# Tuning an antibody Fv against an AfaD family invasin

The binder covers a patch of strands and neighbouring loops on an AfaD family invasin from the Enterobacter cloacae complex. The strands mix aromatic, aliphatic and charged side chains, while the loops carry several aspartates.

Target: MRPQKNGIINKDAVLGEGYVVYHNPHTGFQIWSDAVKTTDQPHRYELVGKSGSSNKLRIRLGGQDWHQDQENGKGILLMSGDDVVKFILYSDGEQTAISDEYPVQIHGVVLLP

Starting Fv: VH: QVQLVQSGAEVKKPGASVKVSCKASGYNALDHEINWVRQAPGQGLEWIGWIHLLLGVTKYNEKFKGRVTMTRDTSISTAYMELSRLRSDDTAVYYCATSTDKEDTFLEYWGQGTLVTVSS VL: DIQMTQSPSSLSASVGDRVTITCKASQNVGSYLAWFQQKPGKAPKALIYSASNLESGVPSRFSGSGSGTDFTLTISSLQPEDFATYYCQQYYRGKYTFGQGTKLEIK

Modelled complex:
């Protein structure tokens, strides 16, 4: 890694992706994290780096057709009967982050009729 | 620099199975899906499905569910597509294709194609 | 499933002509649409992605427009190397559907 742009992460940069897989009939999915929320918005979190508790990374859950759980404040929802759906972890704004591993645990449930 | 290299042409009888390979190089292949698309002689393009090389997650076109199985070998960055219970109308060139963008996932890079001929 | 319908299925044109090919989706696909060129015996080559973005190395005479369900590929001044079959592809929600193709022939 070259340090010239060390730690600068552009607004909405893709930091990672994941999939939710369910092969039985359903109407949608909900995903969220137990990480510390940075605002009252249900899908924005702050992660803590493994190498030091002062290492922080702000993330936002998103992806095509996902929308915030405004009513219950619990992550994001996607109304789809597809067996396999993709979500994306974005940078939550432009930020500077120390090079580290930033673990995140994503929970998911299937929404049934 | 992105390169997808496919296995050679195959001739099969109806009812048999065929397994085509696609070796990926020149990019972070384990981070991305390999898609399979076929083209019957004189016909258009038809998407079959994809497999994520690292995670092994698959998505299949409903038309092919029950007959298609996609697998991969992460150690050699290679995807496989197996089509079973072959019929004469499965005769086609089978392509693998990929994107190196996680949001704009259009099929940017293509393998050279593998002709599969199904004849009695 | 999202169906893609291209028009016309074929056309004849002369070098220097302006050519327009359309693609209609059966459902809203936003801007998740790409255009491809294919010559006989070759794999398809990407021209346009995200409805209107020109792929690197593609001549500026190619342009794309549209969103939602109606999309257009335009070649502003046809060159000899442009005689090929053209396909649209939707890639909404990690699923892929191609139009049936448009064969562009020399008049």

Binder residues are marked VH or VL and numbered sequentially along each chain; unmarked residues are the target's. All structures and outcomes here come from computational prediction of the interface, not from measurement. Each mutant is built on and compared with the reference, the best design so far.

## 1. VL G94L

VL G94, in CDR-L3, only grazes Q64. Swapping in leucine is predicted to make a stronger binder, which becomes the reference. The new side chain rests against K86, probably filling space beside the lysine's aliphatic stem, though several polar contacts also shift.

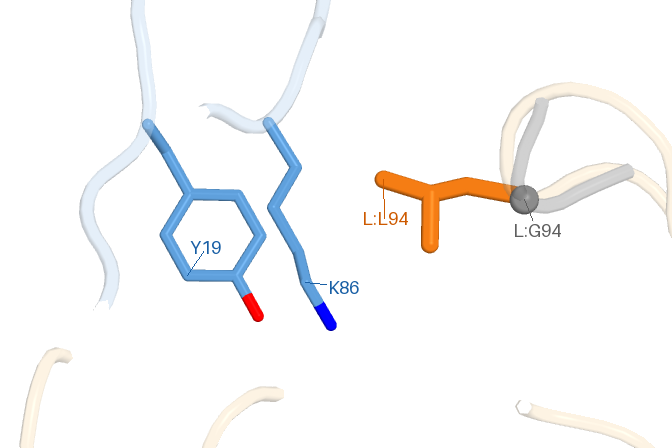
VL G94L near Y19 and K86, with the old side chain gray, the new one orange and target residues blue. Each close-up shows one of several predicted models, with close polar atoms joined by dashes; the text goes by what most predictions agree on, which may be fewer bonds.

## 2. VH E33F and VH K102R

VH E33, in CDR-H1, hydrogen-bonds to Y19 and pairs with K86, but lies near the like-charged E17. VH K102, in CDR-H3, contacts V14, E17 and, through its backbone, K86. Predicted binding after both changes: sharply reduced. No reliable pose emerges, so blaming the lost glutamate contacts is only a guess.

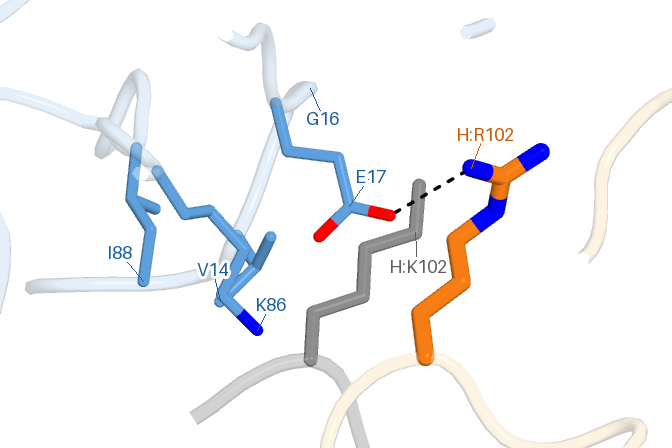
VH K102R with V14, E17, K86 and I88.

## 3. VH H52R and VL K95R

VH H52, in CDR-H2, lies against Y19 and hydrogen-bonds to E17, while VL K95 pairs with D82. Against the reference, this mutant computes as far worse. It cannot be placed confidently on the target; arginine may be too bulky at either site.

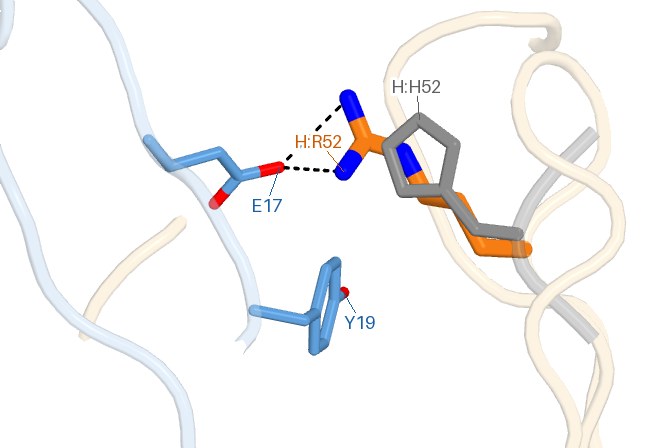
VH H52R beside E17 and Y19.

## 4. VH V57I

VH V57, in CDR-H2, also leans on Y19. Isoleucine leaves the modelled hold about as it was, so valine stays. The longer side chain additionally reaches V21 and V84, but hydrogen bonds lost elsewhere may offset that.

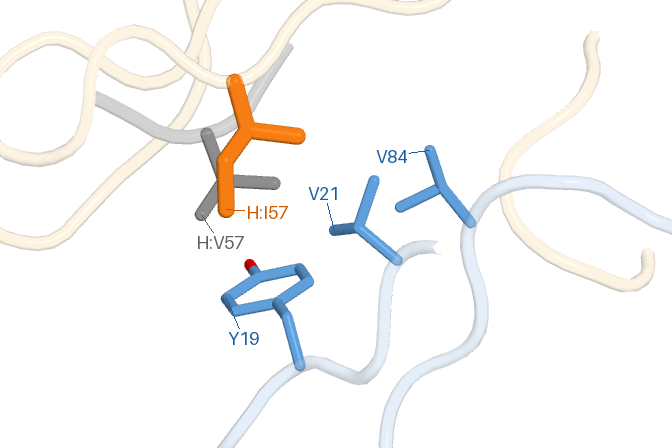
VH V57I among Y19, V21 and V84.

## 5. VH E33I and VL R93Y

VH E33 engages Y19 and K86. VL R93 forms a salt bridge with D65 and hydrogen-bonds to S80 and, through its backbone, Q64. Swapping in this pair is expected to weaken the binder. Both replacements merely brush the target, suggesting that the lost polar bonds outweigh any relief from repulsion by E17.

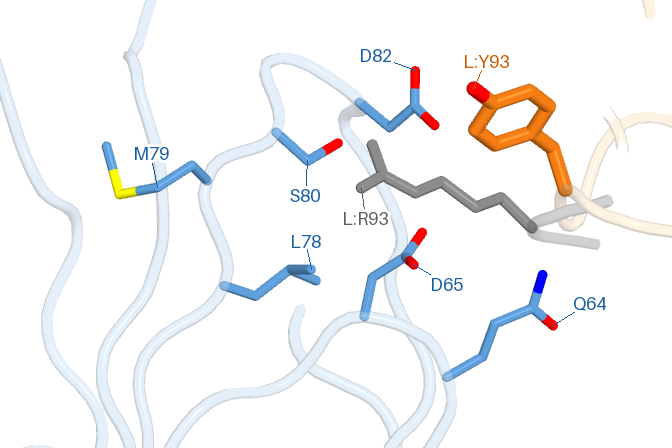
VL R93Y with Q64, D65, S80 and D82.

## 6. VH T105V and VL L94G

VH T105 skims K86, and VL L94 rests against it. Computed binding after these changes: reduced. Valine makes as little contact as threonine, and glycine makes none that lasts. Given mutant 1, losing the leucine is the likelier cause.

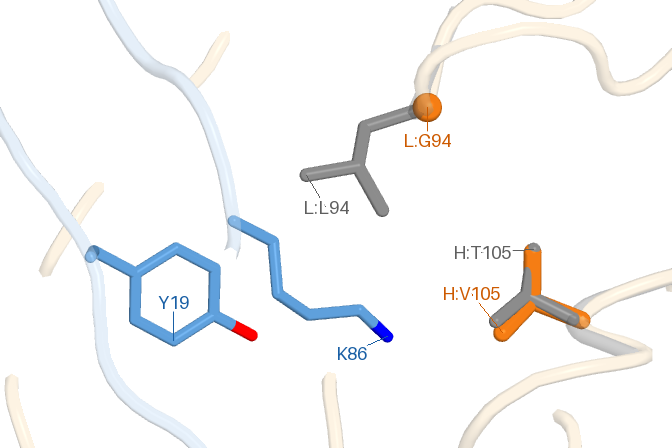
VL L94G and VH T105V near Y19 and K86.

## 7. VH S99G and VH K102P

VH S99 has no consistent target contact, while VH K102 lies along V14 and E17. Against the reference, the prediction is better, and both changes carry forward. Glycine stays clear of the target; proline keeps the V14 contact and the backbone hydrogen bond to K86. Proline's ring may steady CDR-H3 while glycine eases its turn, but their contributions cannot be separated.

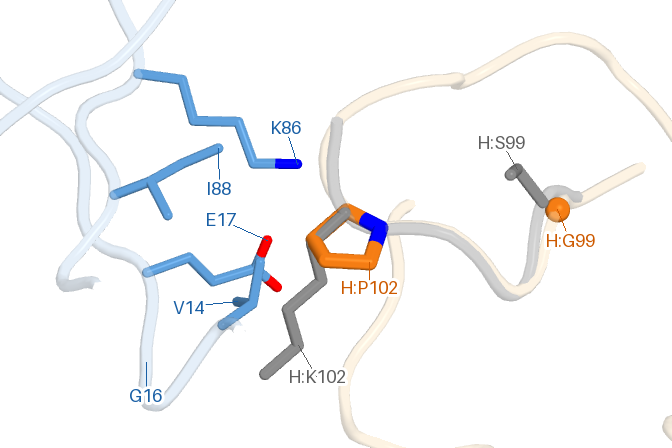
VH K102P and VH S99G with V14, E17 and K86.

## 8. VH L107F

VH L107, in CDR-H3, makes no lasting contact with the target. Phenylalanine leaves the predicted grip essentially unchanged and is not kept. It does not engage the target either, which probably explains the indifference.

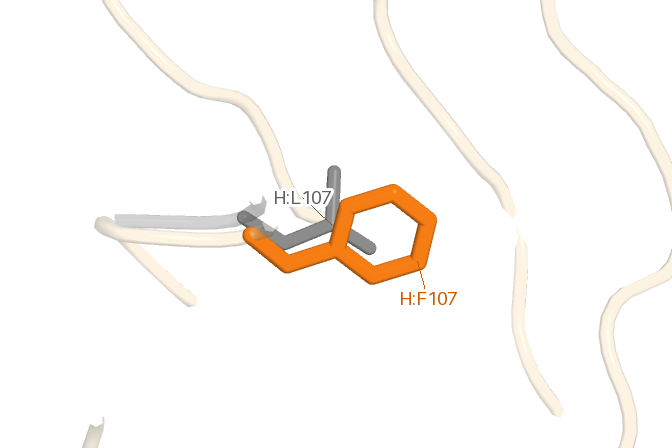
VH L107F, with no target residue close enough to draw.

## 9. VH H52M and VL Y92R

VH H52 touches E17 and Y19; VL Y92 lies against Q64 and hydrogen-bonds to D65. Swapping in methionine and arginine gives a stronger predicted binder, the new reference. Methionine retains the Y19 contact, and arginine forms a salt bridge with D65. Meanwhile VH E103 gains a backbone hydrogen bond to Q64, and VL R93 reaches L78. Extra positive charge plausibly suits these acidic loops, though either change could contribute.

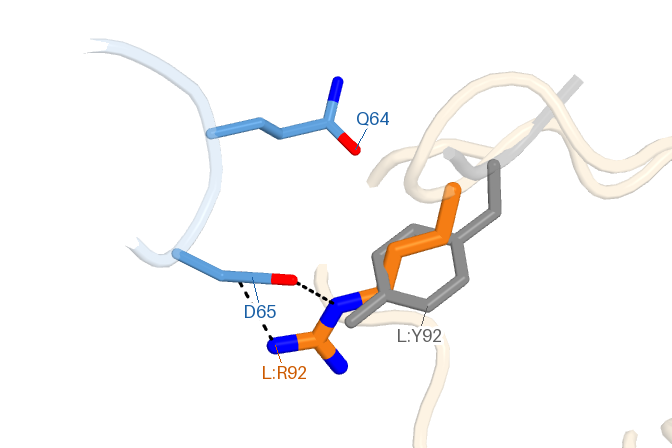
VL Y92R beside Q64 and D65.

## 10. VL R92Q

VL R92 pairs with D65. Modelled binding after the change to glutamine: reduced. The neutral side chain only skirts Q64 and D65, and the contacts just gained by VH E103 and VL R93 disappear. Because glutamine is also long and polar, this single change points to the value of charge.

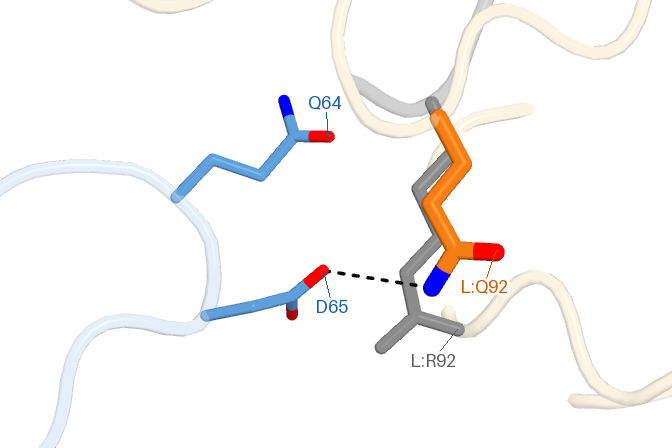
VL R92Q beside Q64 and D65.

## 11. VH D31G and VL R92Y

VH D31, in CDR-H1, forms a salt bridge with R2, as VL R92 does with D65. Relative to the reference, the computed result is worse. Tyrosine recovers its hydrogen bond to D65, but glycine only grazes E17. Both salt bridges are gone, and either loss could matter.

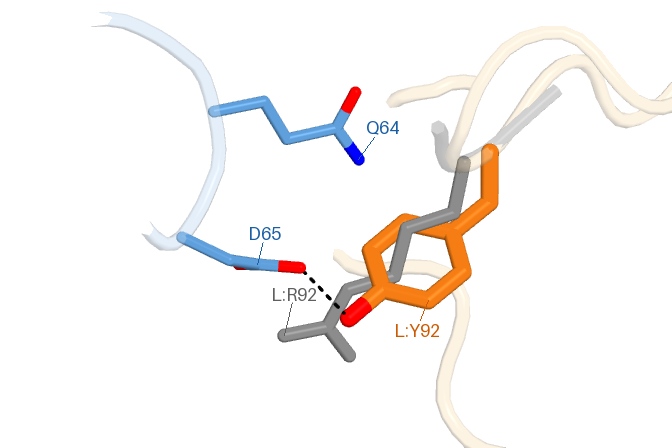
VL R92Y beside Q64 and D65.

## 12. VH D31E and VL Y91V

VH D31 pairs with R2, while VL Y91 hardly meets Q64. These changes leave the predicted hold looser. Glutamate keeps the R2 bridge, and valine has no stable contact, so the local contacts explain little. The cost may be indirect, since VH K65 loses its bridge to D83 and VH E103 its bond to Q64.

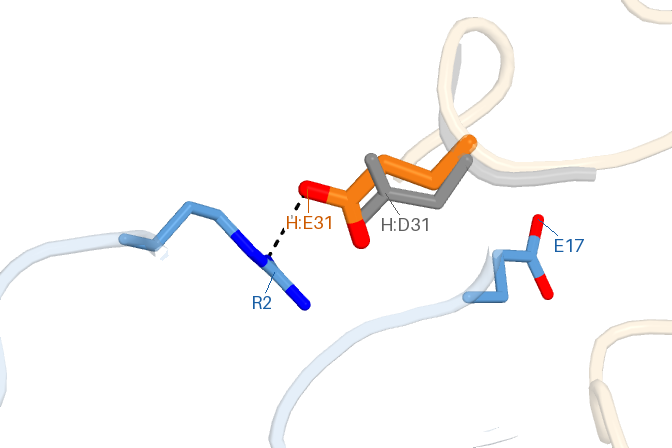
VH D31E near R2 and E17.

## 13. VL Y32R and VL R92P

VL Y32, in CDR-L1, sits against Q64, and VL R92 pairs with D65. Swapping in both changes is predicted to make a much weaker binder. VL R32 hydrogen-bonds to Q64, but proline gives up the D65 bridge and may distort CDR-L3. A positive charge relocated to CDR-L1 apparently does not compensate.

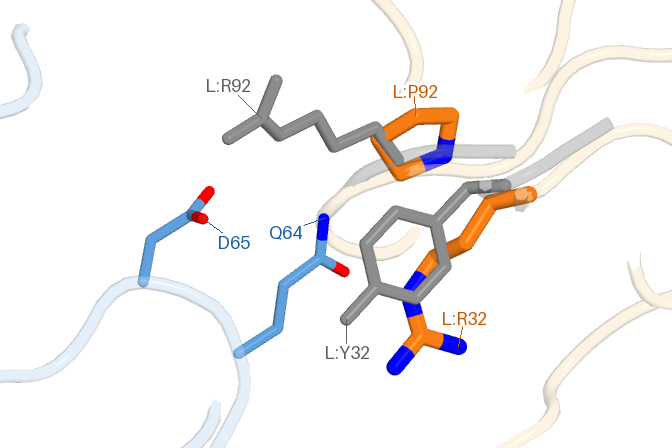
VL Y32R and VL R92P with Q64 and D65.

## 14. VH M52F and VL R93A

VH M52 rests on Y19. VL R93 now bridges both D65 and D82, besides contacting Q64 and L78. Expected binding after these changes: greatly reduced. There is no trustworthy pose to inspect. Removing such a well-connected arginine is a plausible cause, although phenylalanine might also crowd Y19.

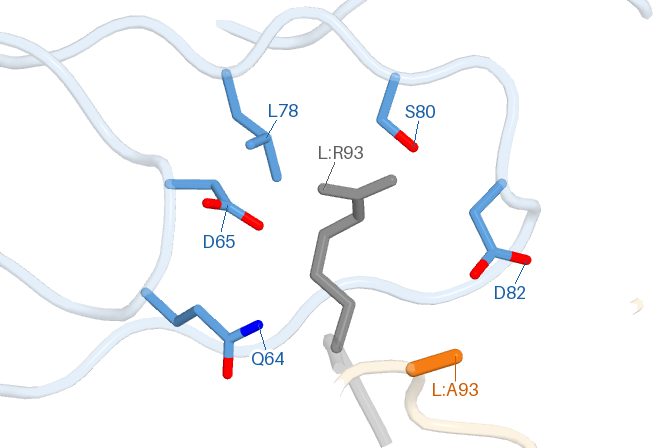
VL R93A with Q64, D65, L78 and D82.

## 15. VH M52H and VH T105S

VH M52 contacts Y19, and VH T105 just brushes K86. Compared with the reference, this mutant models as worse. Histidine still meets Y19, serine has no steady contact, and VL R93 loses L78 and D82. This hints that methionine helped in mutant 9, but the serine could equally be responsible.

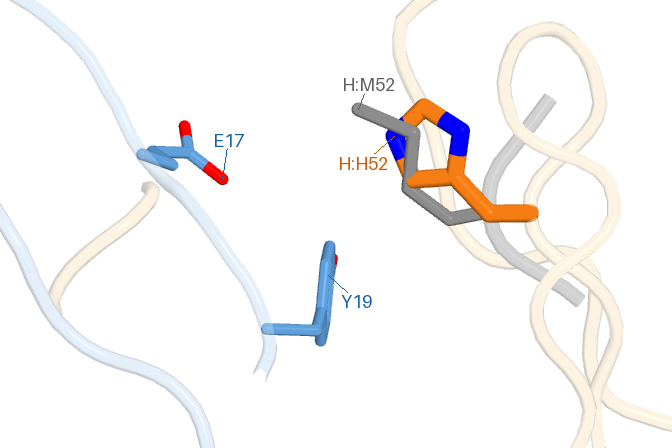
VH M52H beside E17 and Y19.

## What this target wants

The best design overall is mutant 9, carrying VH H52M, VH S99G, VH K102P, VL Y92R and VL G94L. Its predicted binding is far better than that of the starting Fv, and its interface is modelled with confidence.

Final Fv: VH: QVQLVQSGAEVKKPGASVKVSCKASGYNALDHEINWVRQAPGQGLEWIGWIMLLLGVTKYNEKFKGRVTMTRDTSISTAYMELSRLRSDDTAVYYCATGTDPEDTFLEYWGQGTLVTVSS VL: DIQMTQSPSSLSASVGDRVTITCKASQNVGSYLAWFQQKPGKAPKALIYSASNLESGVPSRFSGSGSGTDFTLTISSLQPEDFATYYCQQYRRLKYTFGQGTKLEIK

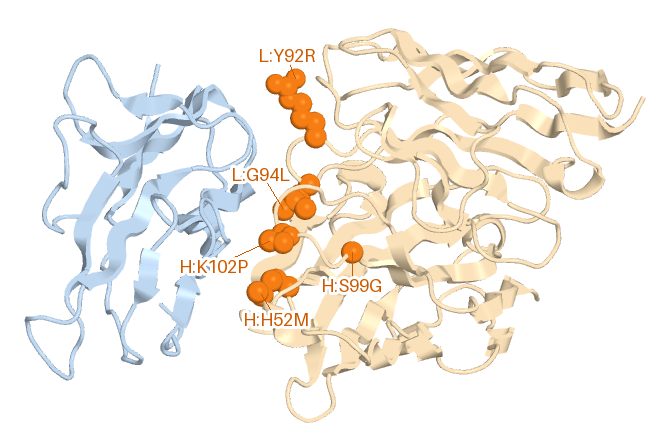
The final complex, with the target pale blue, the binder pale orange and side chains that differ from the start as orange spheres.

The predictions favor a positively charged CDR-L3 facing the acidic loops, with VL R92, VL R93 and VL K95 covering D65 and D82. Beside them, leucine at VL 94 supplies packing against K86 that glycine cannot.

On the strands, the favored design surrounds Y19 with hydrophobic side chains: VH W50, VH M52, VH L55 and VH V57. CDR-H3 lays VH P102 against V14 and VH E103 against I88 and Y90. Acids at VH 31 and VH 33 pair with R2 and K86, respectively.

The predictions argue against removing the charge at VL 92 and, less directly, at VL 93 or VH 33. Arginine and phenylalanine at VH 52 also deserve caution, though each appears only alongside another change. Extra bulk at VH 57 or VH 107 brings no predicted gain.